# Side-chain swaps in a minibinder against shikimate kinase

The target was a shikimate kinase from Gammaproteobacteria, an enzyme of the pathway that supplies aromatic amino acids. The site was a mostly helical patch where hydrophobic side chains, including a tryptophan and a leucine, lay among acidic ones.

Target sequence: MNIFIVGPMGSGKSTVGKIISDELFMNFFDTDEEIETRTGASIDWIFDLEGEEGFRKRESAILTEMVEKNSIVLSTGGGIILSEENRELLSSRGTVFYLATPIYVQIERTAKDKDRPLLKDGDPEEILTKLHNNRQNLYESVADHVVDTENKSSQEVASEIVKLIKS

Starting binder, 81 residues: LYEELEEFFESLKGKTESEVRKLMGSQVRKLIEEGISLEESIEIAREIFSKSEILDEYFGDYKDKVLEIFIFVLQYLYLNQ

The two are predicted to dock like this:
């Protein structure tokens, strides 16, 4: 059984995923971290050198590899659901949890990260709202479960997910 | 090749770091397409940066960083093509 965590930037996917993986004795992976490790470059560098298209190719290649594993918790980049092939892999190869996170929480959590390529050139609230509107249906379409993160700690979100898995 | 790369580095004056990365990406892709080796590209870049008074003037204390960035972009694109 594989556990896939999807959701926007600032939703806490990696933190929640690590807690789940520790509690369930599963291996944890993060698609963005895998891309960075394999290329030797941070995400903002990859966007600058190869564009968004180049990054999305690497993202899909990593996902294709990860879904062949067993007993993993995978935290995914916020744009992973933009590809139809990625959505098919996520929904067919594991149990998908969408961390539904209000935009004000996303703003608070991303305010410290000046290296996010999609936030560099504009008002974060405007950009995050646009990303939400463009992506919400895609997250919902792949999700087996939608977990509301508002006013919950990462531990509380992780505990809720573990209950859903065991049910 | 030396003169073309020297002119390229001079053109980076006043650019943001993100603009520099994008321009370097384009320049390095040209080197790959022309069949210039990674080793030759690094050697020429180091020679230009060691000798050019213009790049000293343009970049000052940042000059070593610009070269470091270019070598990273070379290594990245040659290995990840």
């Amino acid at each position: 059984m594989n556990i896939f965590i999807v959701g926007p930037m600032g939703s806490g996917k990696s933190t929640v995923g690590k807690i789940i993986s520790d509690e369930l004795f599963m291996n944890f992976f993060d698609t963005d971290e895998e891309i960075e490790t394999r290329t030797g470059a941070s995400i903002d560098w990859i966007f600058d050198l190869e564009g968004e298209e180049g990054f999305r190719k690497r993202e899909s290649a990593i996902l294709t590899e990860m879904v062949e594993k067993n007993s993993i918790v995978l935290s995914t980049g916020g744009g992973i659901i933009l590809s139809e092939e990625n959505r098919e892999l996520l929904s067919s190869r594991g149990t998908v949890f969408y961390l539904a996170t209000p935009i004000y929480v996303q703003i608070e959590r991303t305010a410290k990260d000046k290296d996010r390529p999609l936030l560099k050139d504009g008002d974060p609230e405007e950009i995050l709202t646009k990303l939400h509107n463009n992506r919400q249906n895609l997250y919902e379409s792949v999700a087996d479960h939608v977990v509301d993160t508002e006013n919950k700690s990462s531990q509380e979100v992780a505990s809720e997910i573990v209950k859903l898995i065991k049910s | 090749l030396y003169e073309e790369l020297e002119e390229f580095f001079e053109s980076l004056k006043g650019k943001t770091e993100s603009e520099v990365r994008k321009l370097m990406g384009s320049q390095v892709r040209k080197l790959i397409e022309e069949g210039i080796s990674l080793e030759e590209s690094i050697e020429i870049a180091r020679e230009i940066f060691s000798k050019s008074e213009i790049l000293d003037e343009y970049f000052g204390d940042y000059k070593d960083k610009v070269l470091e960035i270019f070598i990273f972009v070379l290594q990245y694109l040659y290995l990840n093509q």

All structures and effects on binding described here were computed, so they are plausible estimates and not measurements.

At the start, the binder's helix 2 supplied mainly polar contacts. Its R21 formed salt bridges with target D44 and D48 and lay against W45, while S18 and K22 also met D48, and R29 hydrogen-bonded to the backbone of L49. From helix 5, binder I69, F72, V73 and Y76 together covered target T39, A41, W45 and L49, and Y76 hydrogen-bonded to E50.

Each step applied several swaps to the reference, the best design up to that point. Swaps always refer to binder residues.

## Contacts around target W45, D48 and L49

In step 1, S18R and F72Q were predicted to be severely damaging. The model could not place the variant reliably, leaving its contacts unknown. Binder S18 had hydrogen-bonded to target D48, and F72 had rested against A41 and W45. Polar glutamine was probably a poor substitute for that ring, although the arginine may have contributed.

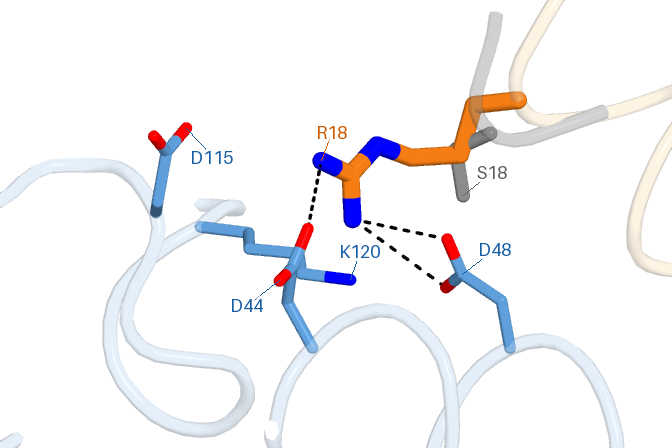
S18R near target D44, D48, D115 and K120, with the old side chain in gray, the new one in orange and target residues in blue. Dashes in these pictures mark polar contacts in a single prediction; the text counts only contacts that most of the models share.

Step 2 combined F49M with L77F, and the modelled interaction got stronger. Binder position 49 made no consistent target contact with either side chain. L77 had only grazed target E50, whereas the larger F77 lay against both L49 and E50, a plausible source of the gain. Binder N80 also gained a hydrogen bond to the backbone of target T39, and R21 was no longer close to the like charge of target K120. This variant became the reference.

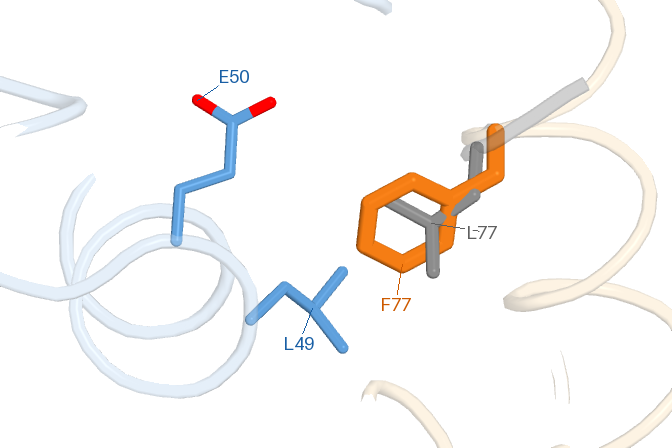
L77F beside target L49 and E50.

With S18R, I69L and Y76F in step 3, the modelled interaction got weaker, and the reference stayed. Binder R18 traded serine's hydrogen bonds to target D48 and K120 for salt bridges with D48 and D121, but it sat near the positive K120, as R21 again did. Binder L69 still touched target W45. F76 reached target I46 but, lacking a hydroxyl, lost the hydrogen bond to E50. Charge repulsion may have outweighed the new salt bridges, though no swap was isolated.

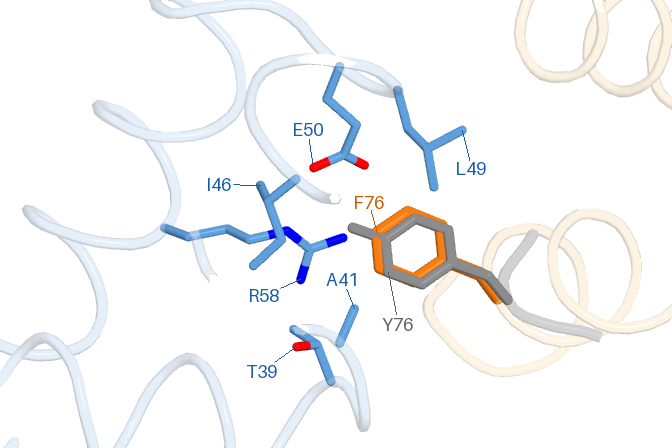
Y76F among target T39, A41, I46, L49, E50 and R58.

Step 4 introduced R21W, K22V and F72M, a set predicted to be very harmful. No dependable complex emerged, and the swaps were dropped. Tryptophan could not reproduce the salt bridges from binder R21 to target D44 and D48, and valine removed another positive charge beside D48. Methionine also replaced the ring that had met target A41 and W45.

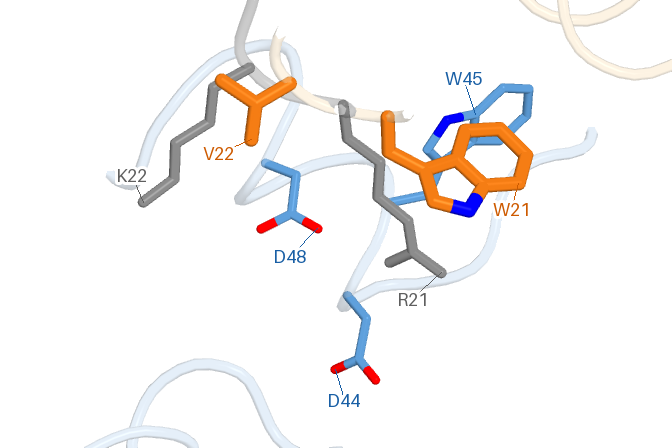
R21W and K22V near target D44, W45 and D48.

The swaps of step 5, V73R and Y76V, were also predicted to be highly damaging. The binder's position became uncertain. Its V73 had touched target W45 and L49, an oily surface likely to suit a long, charged arginine poorly. Valine at 76 was presumably too short to span target T39, A41, L49 and E50 as tyrosine had.

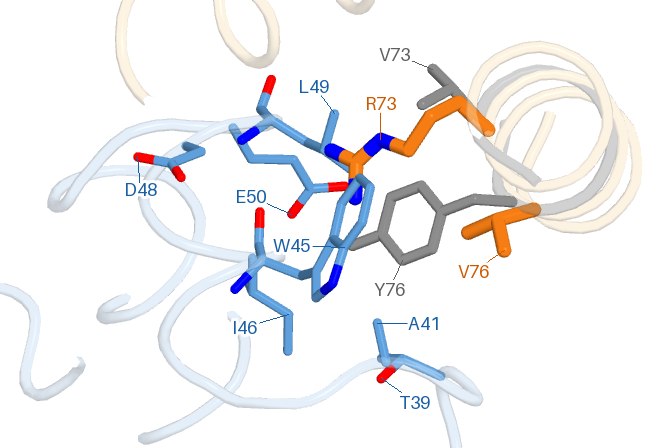
Y76V and V73R, laid onto the earlier design's pose, near target T39, A41, W45, L49 and E50.

## The rim and the centre of the interface

In step 6, E7K, G25A and Y62E were predicted to be advantageous. Binder positions 7 and 62 had no lasting target contact before or after. G25 had scarcely reached target L49, whereas the methyl group of A25 settled against it. Alanine also generally stabilizes a helix relative to glycine, so this swap was the likeliest explanation, though the other two may have helped indirectly. All three were carried into the new reference.

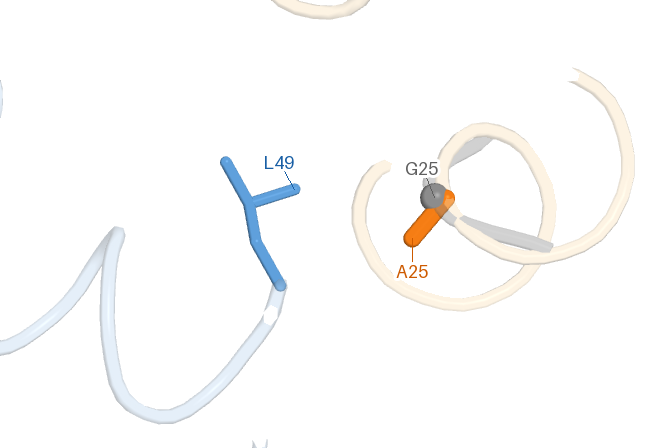
G25A next to target L49.

K22R, I32L and N80S, tested in step 7, were predicted to be tolerated, with no clear gain. Binder R22 kept lysine's contact with target D48 and added a salt bridge, S80 lost the hydrogen bond to the T39 backbone, and position 32 stayed out of contact. The gain and loss may have cancelled, or both may have been minor. The reference was retained.

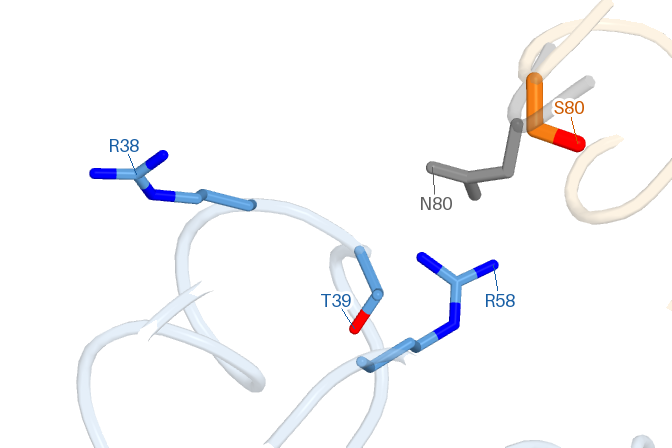
N80S near target R38, T39 and R58.

Step 8 paired R21Q with I69L, and the modelled interaction got much weaker. The variant had no trustworthy placement. Binder L69 had preserved the contact with target W45 in step 3, which cast more suspicion on Q21. Glutamine can form hydrogen bonds, but it lacks the charge that had paired R21 with target D44 and D48.

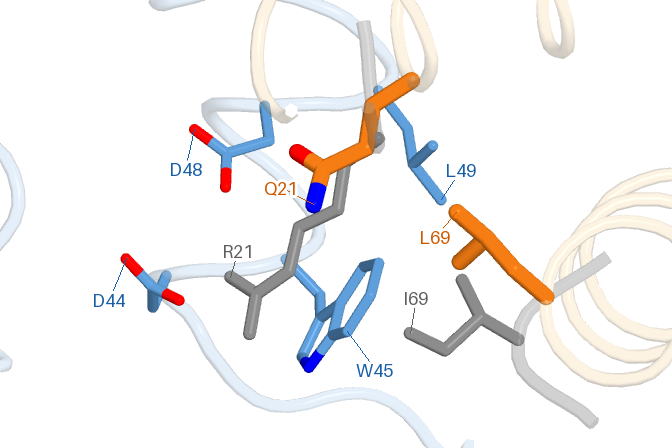
R21Q and I69L near target D44, W45, D48 and L49.

For R21W, I69F and N80H in step 9, the prediction was severe harm. Again the model found no reliable arrangement. The binder lost the charge of R21, took on a bulkier side chain beside target W45, and gave up the asparagine that had bonded to T39. Since N80 had been replaced without net cost in step 7, positions 21 and 69 were the likelier causes.

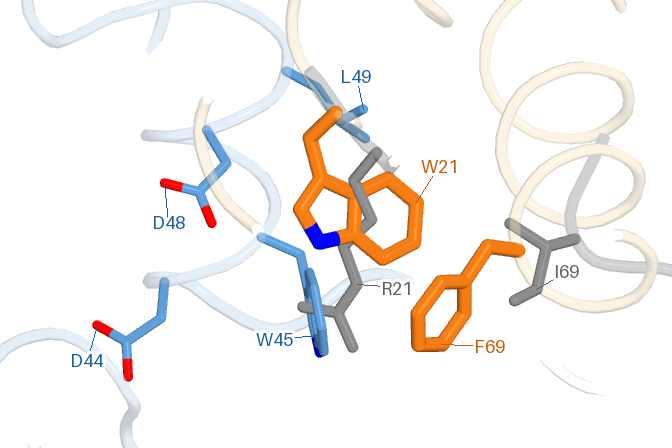
R21W and I69F near target D44, W45, D48 and L49.

Step 10 brought E17S and R29E, which were predicted to be strongly damaging. The complex could not be modelled with confidence, a result the old contacts hardly explained: binder E17 had no consistent target contact, and R29 only brushed target L49 and E50. Reversing the charge at 29 may have caused repulsion from this acidic patch.

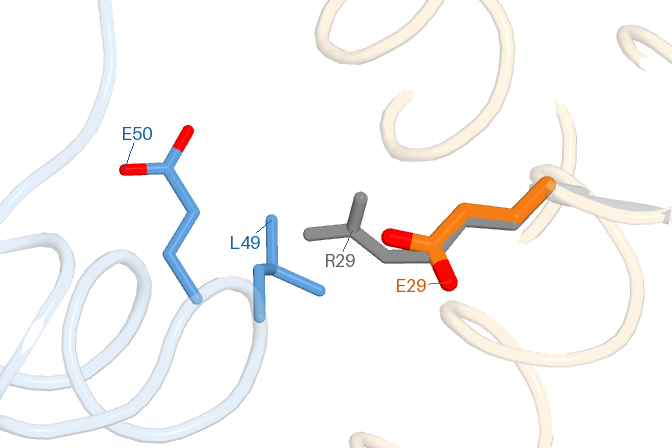
R29E, laid onto the earlier design's pose, near target L49 and E50.

## Helix 5 and its neighbours on helix 2

The modelled interaction got weaker with F72L, V73A and Y76F in step 11. Binder L72 kept target W45 but lost A41, and A73 only skimmed the L49 side chain that valine had contacted firmly. F76 added contacts with target T39 and I46 while losing the hydrogen bond to E50. Smaller side chains at 72 and 73 probably covered the hydrophobic patch less well. The reference was unchanged.

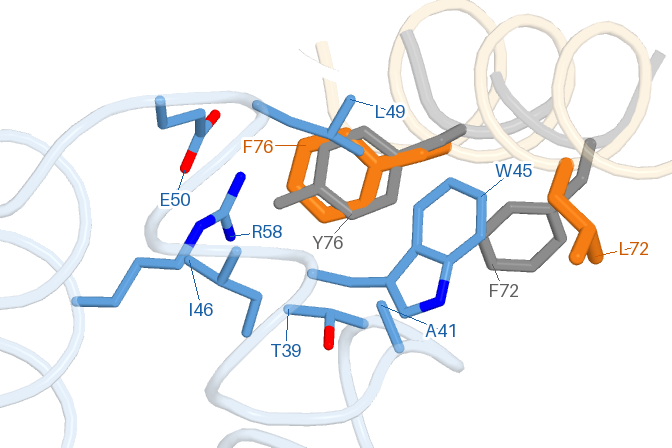
Y76F and F72L near target T39, A41, W45, I46, L49 and E50.

In step 12, F72Y and F77W were predicted to be very harmful. The binder shifted, and its Y72 left target W45 to lie among T39, A41, I46, L49 and E50, hydrogen-bonding to E50 much as Y76 had in the reference. Binder W77 still met target L49, and V20 reached W45. However, S18 and K22 lost their contacts with target D48, and A25 lost L49. The new contacts apparently did not make up for the displacement of helix 2.

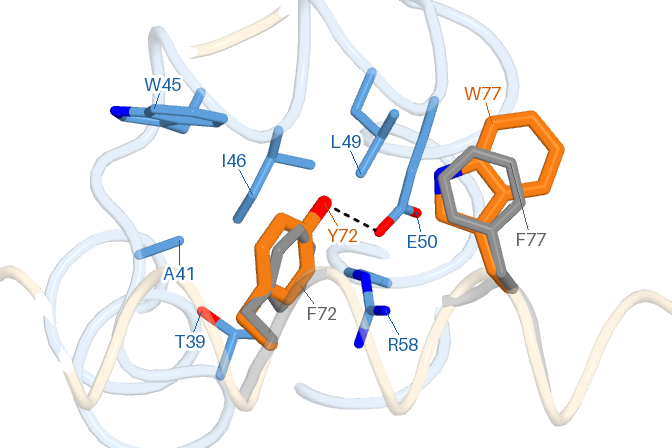
F72Y and F77W, with the old binder laid onto the new pose, near target A41, W45, I46, L49 and E50.

Step 13, comprising K22R, Q27E and Y76F, was predicted to be harmless but left the reference in place. Binder R22 again added a salt bridge to target D48, and position 27 made no regular contact. F76 again exchanged the E50 hydrogen bond for contacts with target T39 and I46. The hydroxyl therefore seemed dispensable in this combination, suggesting that the accompanying swaps contributed to the declines in steps 3 and 11.

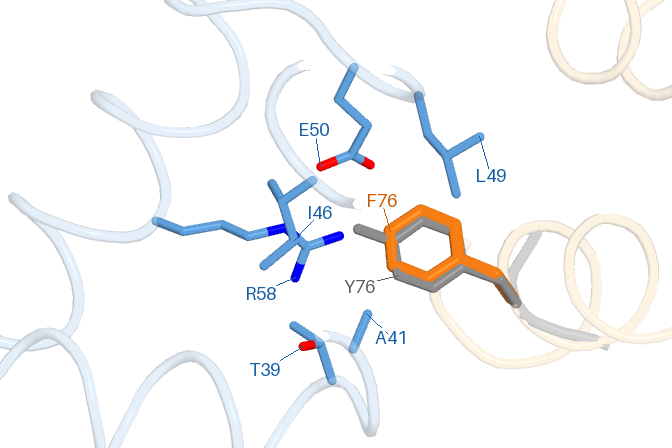
Y76F surrounded by target T39, A41, I46, L49, E50 and R58.

R21H and A25E followed in step 14, and the modelled interaction got far weaker. No credible binding position was found. Histidine is shorter than arginine and mostly neutral, making it an unlikely partner for both target D44 and D48. Glutamate at binder position 25 put a negative charge where a methyl group had met target L49. Either could have been responsible.

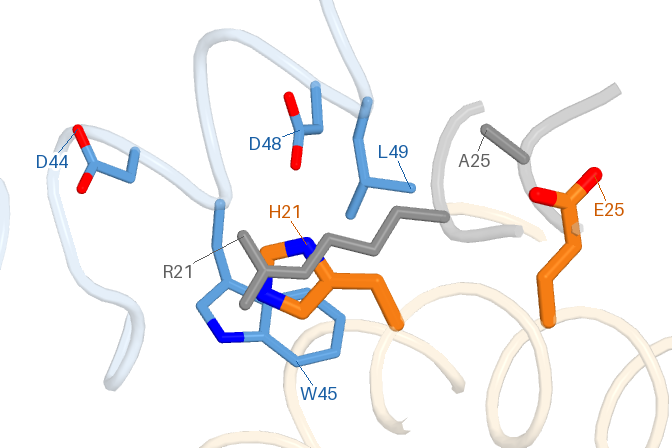
R21H and A25E near target D44, W45, D48 and L49.

In step 15, R29Y, V73E and Y76L were predicted to be highly damaging. The binder's placement was again unreliable. As in step 5, a charged residue replaced binder V73 against target L49 while position 76 lost its ring, so the two effects could not be separated. Tyrosine at 29 also removed a positive charge near target E50.

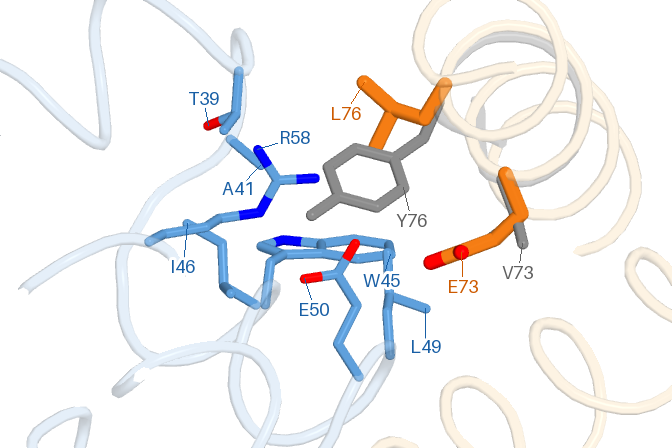
Y76L and V73E, laid onto the earlier design's pose, near target A41, W45, L49 and E50.

Step 16 joined F72N with F77W, and the prediction was a large loss of binding strength. Binder N72 still touched target W45 but lost A41, and I69 also lost its contact with W45. Binder W77 met target L49 and E50. A small polar residue at 72 probably weakened the hydrophobic cluster, but W77 was present in step 12 as well and could have shared the blame.

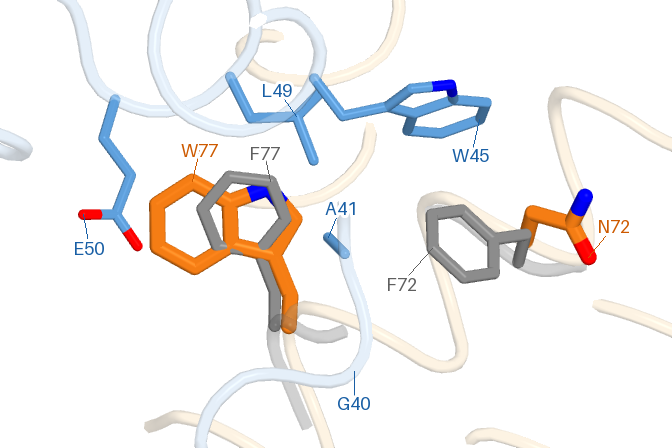
F77W and F72N near target G40, A41, W45, L49 and E50.

## The resulting interface

The best design was the reference from step 6, carrying E7K, G25A, F49M, Y62E and L77F. Its interface was modelled with confidence, and its predicted binding was far better than that of the starting binder.

Final sequence: LYEELEKFFESLKGKTESEVRKLMASQVRKLIEEGISLEESIEIAREIMSKSEILDEYFGDEKDKVLEIFIFVLQYFYLNQ

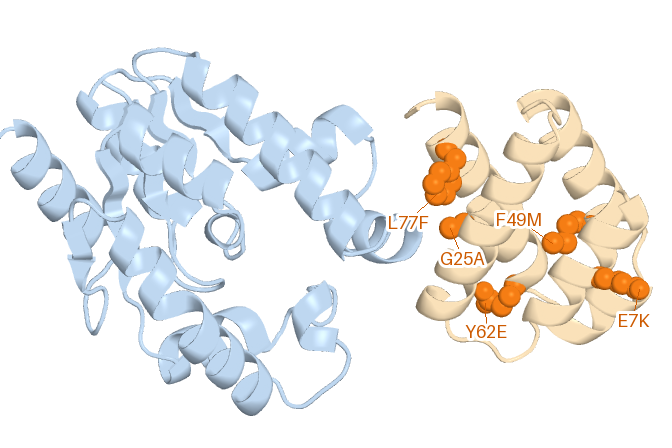
The whole final complex, with the target in pale blue, the binder in pale orange and side chains that differ from the start as orange spheres.

The predictions favored a binder that paired positive charge with target D44 and D48 while covering A41, W45 and L49 with well-fitted hydrophobic side chains. On helix 2, this meant arginine at 21, lysine or arginine at 22, serine at 18 and alanine at 25. On helix 5, it meant isoleucine at 69, phenylalanine at 72 and 77, valine at 73 and an aromatic ring at 76, where tyrosine also bonded to target E50. The hydrogen bond from binder N80 appeared less important.

Because swaps were always tested in groups, the warnings for individual positions remain inferences. The predictions disfavored replacing R21 or F72, placing charge at 25 or 73 against target L49, and removing the ring at 76. They also argued against glutamate at 29, tryptophan at 77, and arginine at 18 beside target K120.